Target, a putative monooxygenase: MTYLLQVDFKMNGPFGDEMAEAFTDLAKSINEEDGFMWKVWTENPETNEAGGIYMFETKETAEKYLNMHSKRLSGFGVTDLNAKIFAINSKLTAINKGPIN

Starting design, a 79-residue minibinder: SKLGRIVEMLPARLRKAMRDGDEEALKAAYERIKSEYEWWYANSTDPDDVPDIEYLKFLTRFSKVMLRRLRREDRRRRQ

Predicted structure:
């Protein structure tokens, strides 16, 4: 059963192409994390928020990553991290063709 | 460990420089982070160092972008 990690936090930039440039090496390193399947990087420059939606193979690997990553983000000055881990409802997600595999 | 202290200290310096809008401090933080990354990448033989070395690589590029942003904002304020 796969697990979704959703994260958001306040960030006063960079956004867009600058976000891509600033975070490219982090994005590459995430591919090597245990149980990692995929991530959608999210941003909202109108509200100064950034984050991501991550899919992990297990709850344990999602929790492991969140614990490590929250410490990294605190190092950048992120103090308002909002993070949640959810199991996927496979039947409903399949109807809408969500990428759960 | 030596690397463990570095990966705690340098983000704090970077964060302070960014908060203060201090271009000289931000440049110094960038240059120090870059030099630490280069040294550890070339010299580490311990696989347990790899996550921290990758973190320094990320911080190098991140801090370079933040320095560029600060310089751009400073130019805009002077015009």
């Amino acid at each position: 059963m796969t697990y979704l990690l959703q994260v958001d936090f306040k960030m006063n930039g960079p956004f867009g192409d600058e976000m891509a440039e600033a975070f490219t090496d982090l994005a590459k390193s995430i591919n090597e994390e245990d149980g990692f399947m995929w991530k959608v990087w999210t941003e909202n420059p109108e509200t100064n928020e950034a984050g991501g939606i991550y899919m992990f193979e297990t709850k344990e690997t999602a929790e492991k990553y969140l614990n490590m990553h929250s410490k990294r983000l605190s190092g950048f000055g992120v103090t308002d991290l909002n993070a949640k881990i959810f199991a996927i409802n496979s039947k409903l997600t399949a109807i809408n063709k969500g990428p759960i595999n | 460990s030596k690397l463990g202290r570095i990966v705690e200290m340098l983000p704090a310096r970077l964060r302070k420089a960014m908060r203060d809008g201090d271009e000289e401090a931000l440049k110094a933080a960038y240059e120090r982070i870059k030099s630490e990354y280069e040294w550890w990448y070339a010299n580490s033989t311990d696989p347990d160092d790899v996550p921290d070395i990758e973190y320094l690589k990320f911080l190098t590029r991140f801090s370079k972008v933040m320095l560029r942003r600060l310089r751009r904002e400073d130019r805009r304020r002077r015009q």

The site on the target comprised a loop (N12, G13, P14), a helical stretch from E18 to S29, and another helical segment from R72 to F76 that led into G77. Target F23, L26 and F76 offered a hydrophobic patch, while E18, E21 and D25 supplied negative charge. All structures and binding outcomes described here were computed, not measured in experiments.

The starting binder engaged mostly through helix 3. Its F58, L59 and F62 covered the hydrophobic patch, and its R61, R68, R69 and R72 formed salt bridges with the acidic residues. Binder Y55 rested against the target's own R72. From helix 1, P11 and R15 reached the target around G75.

The first design changed R to K at binder position 69, and predicted binding was weaker. In helix 3, R69 had formed a salt bridge with target E18, hydrogen-bonded to the backbone of N12 and lain against G13, P14 and E18. Lysine only grazed N12. Since the charge was conserved, the loss probably reflected arginine's longer reach and its broad guanidinium group, which can serve several partners at once. The starting design remained the current lead.

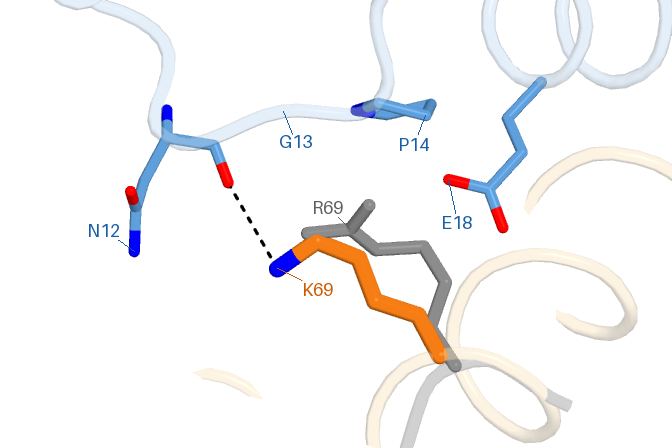
R to K at position 69, with the old side chain in gray, the new one in orange, and target N12, G13, P14 and E18 in blue. Here and below, any dashes link polar atoms that lie close in one sampled model; the text goes by what most predictions agree on, which may be fewer bonds.

Changing F to R at position 62 was predicted to diminish binding greatly. F62, also in helix 3, had nestled against target F23 and F76, whereas the arginine variant could not be placed reliably on the target. A likely cause was the cost of bringing a charged group onto an aromatic patch while giving up the packing of the ring.

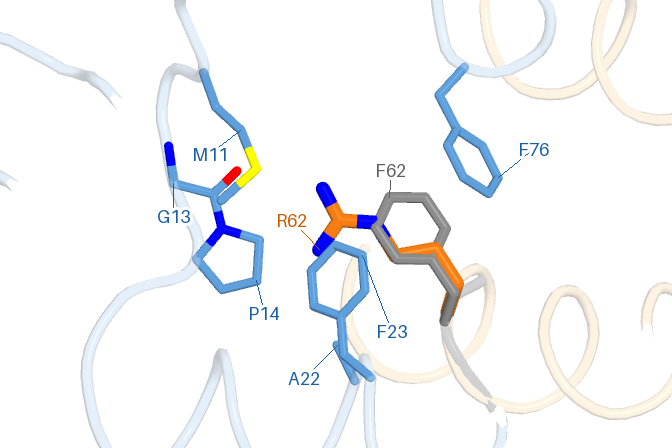
F to R at position 62, overlaid on the earlier design's pose, near target P14, A22, F23 and F76.

The design with L to R at position 59 came out far behind in the prediction. The helix 3 leucine had made hydrophobic contact with target F76. With arginine there was no dependable model of the complex, so new contacts could not be assigned, but the result suggested that this spot beside F76 was poorly suited to a long, charged side chain.

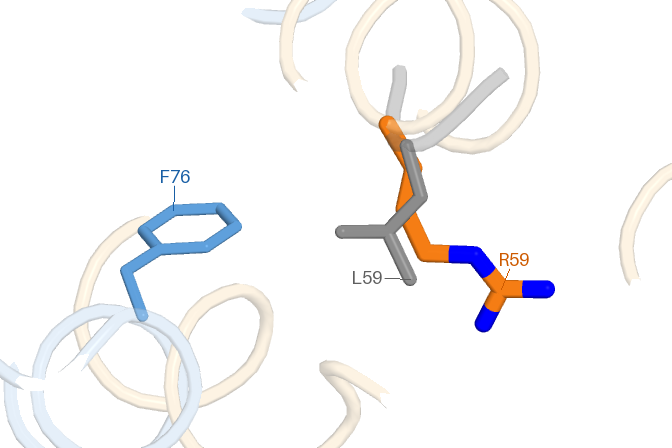
L to R at position 59, superimposed on the earlier design's pose, beside target F76.

With F to V at position 62, predicted affinity decreased sharply. The contacts of phenylalanine with target F23 and F76 gave way to an uncertain binding arrangement. Valine is nonpolar, so unwanted charge could not be the whole story at this position. Its short, branched side chain probably could not fill the space that the ring had occupied.

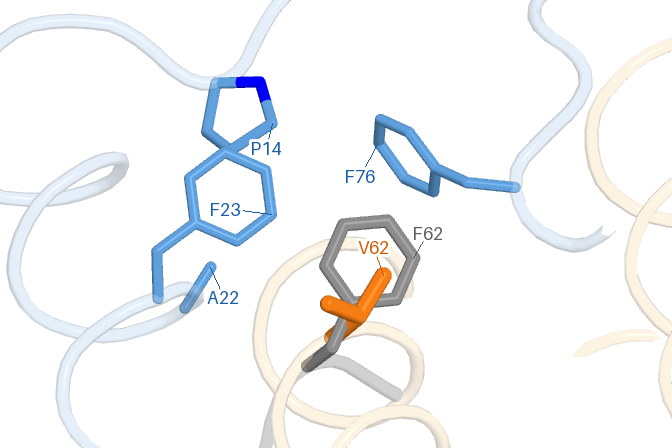
F to V at position 62, shown with target P14, A22, F23 and F76.

The next mutation was R to V at position 69, and the modelled interface deteriorated. Valine merely brushed target E18, with no salt bridge, no hydrogen bond to the N12 backbone and no packing against G13 or P14. Taken with the lysine result, this suggested that the position rewarded a side chain able to span both the acid and the loop.

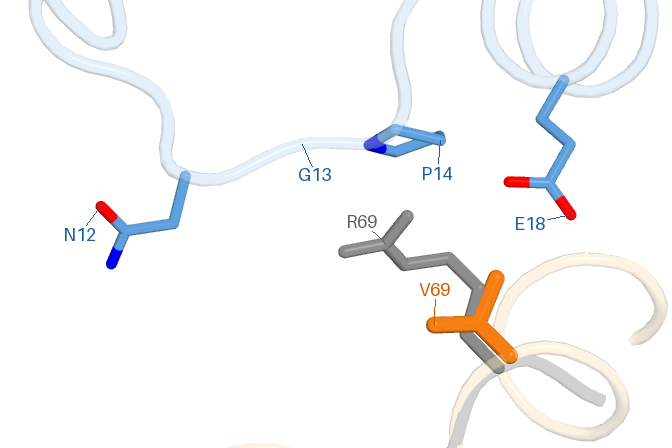
R to V at position 69, alongside target N12, G13, P14 and E18.

Predicted binding was much weaker after R to F at position 68. This helix 3 arginine had formed salt bridges with target E18 and E21, and the variant yielded no trustworthy placement. Phenylalanine cannot pair with carboxylates, so lost charge complementarity was a plausible explanation. The starting design was still the current lead.

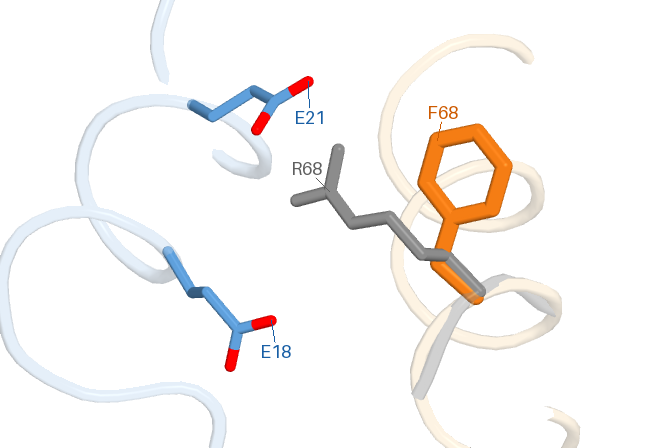
R to F at position 68, laid over the earlier design's pose, with target E18 and E21.

Changing P to D at position 51 was predicted to boost binding greatly. In helix 3, P51 had made only glancing contact with target R72. D51 formed a backbone hydrogen bond with that residue, and binder Y55 gained a hydrogen bond to the backbone of the same arginine. Proline restricts the main chain and lacks an amide hydrogen, so replacing it may have let this part of the helix settle more favorably. The new aspartate also lay near the like-charged target E33, but any repulsion was apparently outweighed. This design became the current lead, and D51 was carried forward.

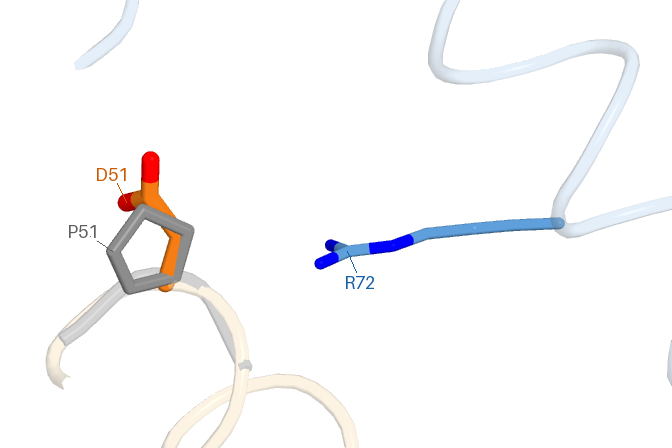
P to D at position 51, next to target R72.

With F to Y at position 58, predicted binding was essentially unchanged. The helix 3 phenylalanine had contacted target F23, L26 and F76. Tyrosine kept L26 and F76, exchanged F23 for D25 and S29, and hydrogen-bonded to S29. Elsewhere, binder L59 gained contact with target G75 and binder R61 bonded to the E21 backbone, while binder R15 traded its F76 contact and its backbone hydrogen bonds with S74 and G75 for packing against S74. Gains and losses may have cancelled, and the mutation was not kept.

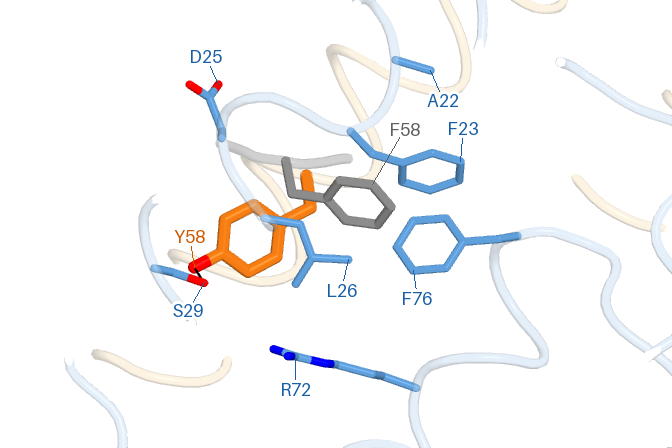
F to Y at position 58, among target F23, D25, L26, S29 and F76.

The design with A to S at position 12, in helix 1, came out behind the current lead in the prediction. Alanine and serine each only skimmed target G75, so the contacts did not explain the difference. Serine's lower helix propensity was one possible contributor.

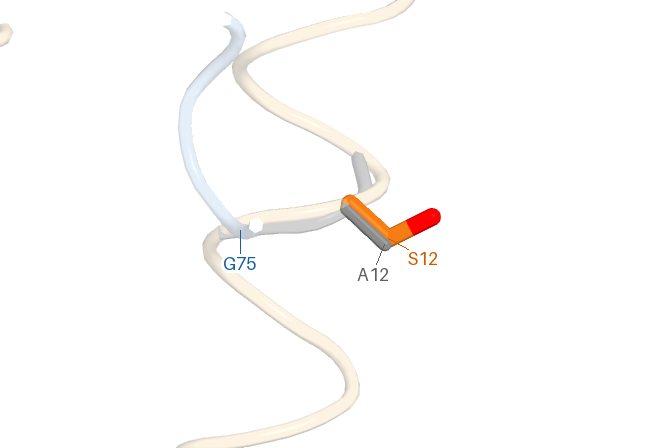
A to S at position 12, close to target G75.

After F to I at position 62, the modelled interface deteriorated severely. Where phenylalanine had sat against target F23 and F76, isoleucine left the binder without a well-defined position. It is larger than valine but likewise branched close to the backbone, and it apparently could not reproduce the reach and flat face of the ring.

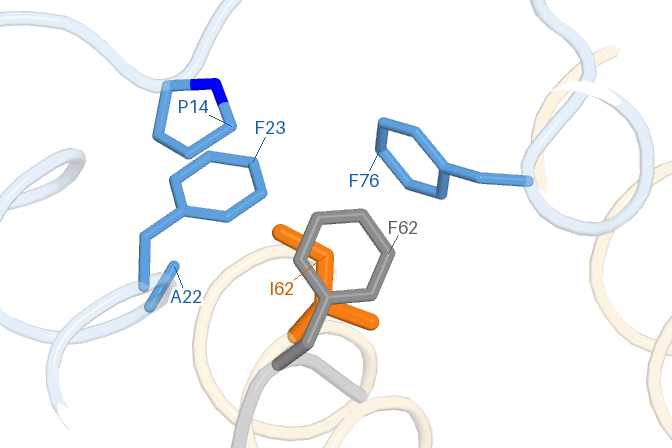
F to I at position 62, with target P14, A22, F23 and F76 around it.

Predicted affinity decreased with R to K at position 68. Arginine had bridged to both target E18 and E21, whereas lysine reached only E21. Retaining the positive charge seemed to preserve part of the interaction, but the compact amine was probably less able than a guanidinium group to engage both glutamates.

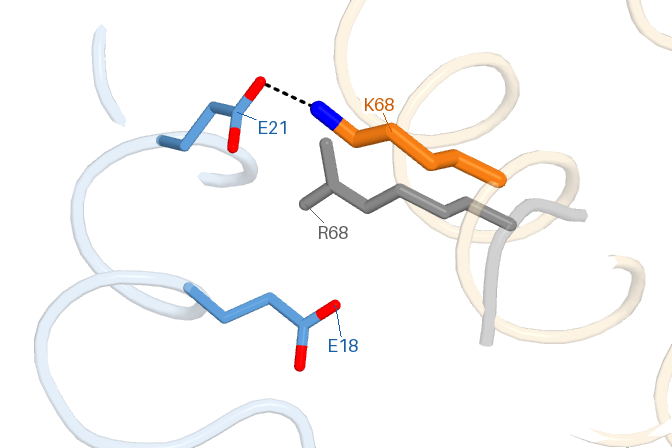
R to K at position 68, facing target E18 and E21.

The mutation Y to L at position 55, in helix 3, made predicted binding much weaker. Leucine still lay against target R72 but had no hydroxyl to bond with its backbone. Other contacts shifted too: binder F58 picked up target D25, S29 and R72, while binder R15 lost its hydrogen bond to G75 and its contact with F76. Binder D51 was no longer close to target E33, yet this did not rescue the design. Nonpolar contact alone seemed insufficient at position 55.

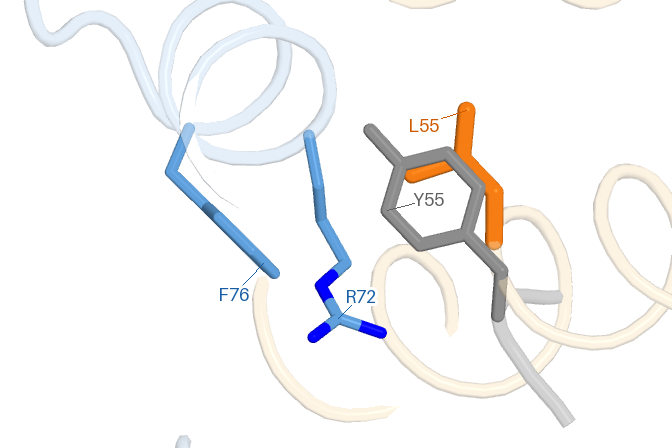
Y to L at position 55, shown with target R72 and F76.

The design carrying Y to I at position 55 fell far behind in the prediction. Isoleucine held no lasting contact with the target, giving up both the packing and the hydrogen bond at target R72. The shifts at binder F58, R15 and D51 matched those seen with leucine. Because the loss was large whether or not the packing survived, tyrosine's hydroxyl and the ring that positioned it were the likely missing features.

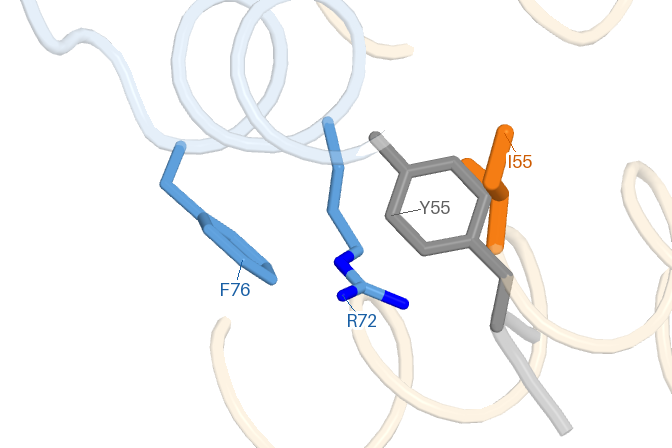
Y to I at position 55, near target R72 and F76.

Changing D to S at position 52 was predicted to diminish binding substantially. D52, in helix 3, had formed a salt bridge with target R72, and serine made no persistent contact. The hydrogen bonds from binder D51 and Y55 to that arginine also disappeared, as did the proximity of D51 to target E33. The salt bridge therefore appeared to hold a wider polar network together. The current lead still differed from the start only by D51.

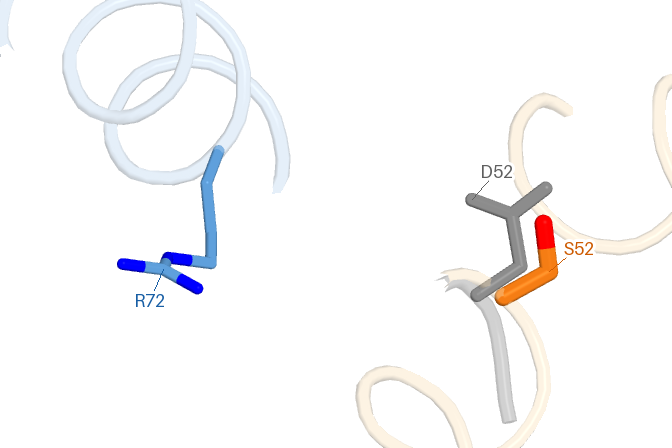
D to S at position 52, beside target R72.

With F to Q at position 58, predicted affinity increased. Glutamine gave up contact with target F23 but kept L26 and F76, added D25 and hydrogen-bonded to S29. Binder E54 also came to rest against S29. Binder R15 lost its F76 contact and its bonds to the S74 and G75 backbone, and instead packed against S74 with a new hydrogen bond to it. Position 58 seemed to lie at the rim of the hydrophobic patch, where glutamine's methylene groups could pack while its amide met a polar partner. Tyrosine had also bonded to S29 without a net gain, so glutamine's smaller size or flexibility may have mattered as well. This design became the current lead, carrying D51 and Q58.

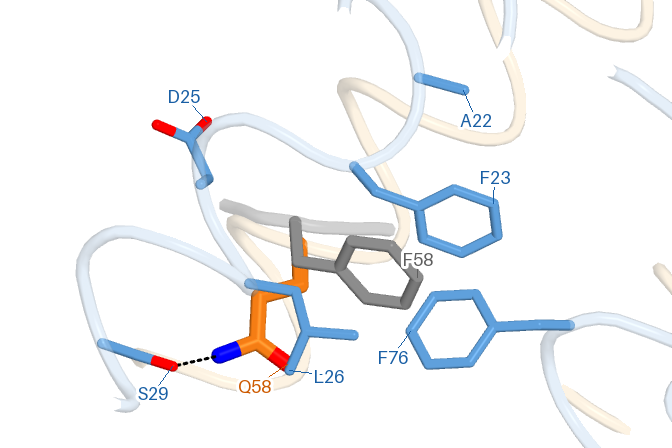
F to Q at position 58, surrounded by target F23, D25, L26, S29 and F76.

The mutation F to M at position 62 left predicted binding far weaker than that of the current lead. Methionine touched target F23 and F76 just as phenylalanine had, and binder R15 added contact with G75, so the contacts did not account for the drop. A rigid aromatic ring may fit against the target's rings better than a flexible chain does, an interpretation consistent with the arginine, valine and isoleucine results.

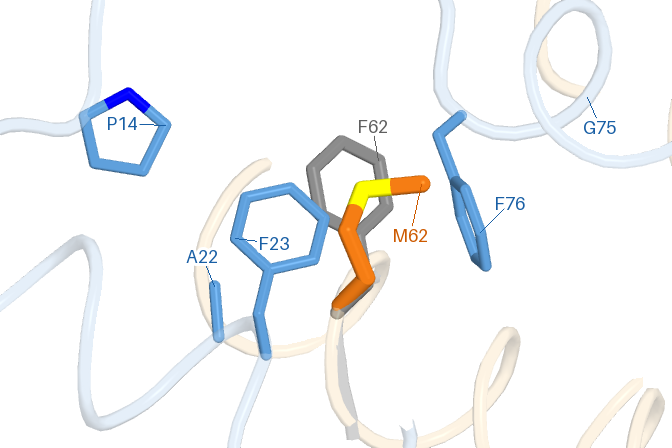
F to M at position 62, with target P14, A22, F23, G75 and F76.

After Y to E at position 55, predicted affinity decreased steeply. In the current lead, Y55 lay against target R72 and F76 and bonded to the R72 backbone. Glutamate found no stable partner, although its charge might have attracted that arginine. Binder D51 lost its backbone hydrogen bond to target R72, and binder R15 moved from S74 to G75 and G77. A new salt bridge between binder K57 and target D25 did not compensate. As with leucine and isoleucine, the replacement probably lacked tyrosine's combination of ring and well-placed hydrogen-bond donor, and it was not kept.

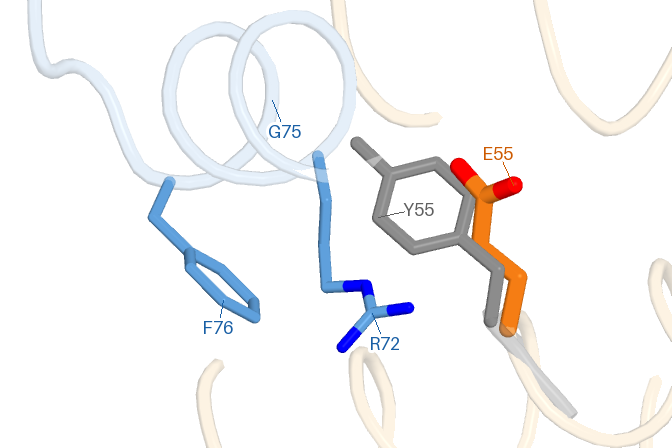
Y to E at position 55, alongside target R72, G75 and F76.

The best design overall combined P to D at position 51 with F to Q at position 58. It came out far ahead of the start in the prediction, and its interface was modelled with confidence.

Final sequence: SKLGRIVEMLPARLRKAMRDGDEEALKAAYERIKSEYEWWYANSTDPDDVDDIEYLKQLTRFSKVMLRRLRREDRRRRQ

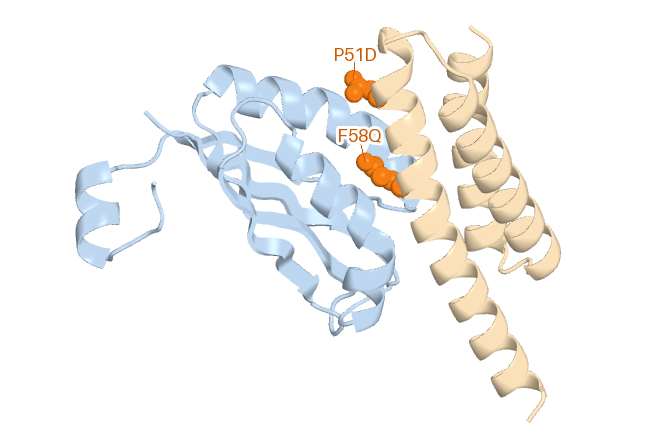
The whole final complex, with the target in pale blue, the binder in pale orange, and the mutated side chains D51 and Q58 as orange spheres.

For this target, the predictions favored a helix with a hydrophobic center and specific polar contacts on either side. At the center, binder position 62 needed phenylalanine against target F23 and F76, and leucine suited position 59 far better than arginine did. Toward target E18, E21 and the N12 loop, arginine was preferred at binder positions 68 and 69, where even lysine fell short. Around target R72, the favored combination was aspartate in place of proline at 51, a salt-bridging aspartate at 52, and a tyrosine at 55 that both packed and hydrogen-bonded. At the rim of the patch, position 58 did best with glutamine reaching target S29, and in helix 1 alanine was preferred to serine at 12.

The predictions argued against placing arginine on the aromatic patch, exchanging the rings at 55 or 62 for nonaromatic side chains, and removing the charges at 52, 68 or 69. At the positions that carried the modelled interface, matching charge or hydrophobicity was often not enough, and side-chain shape and reach appeared to matter too.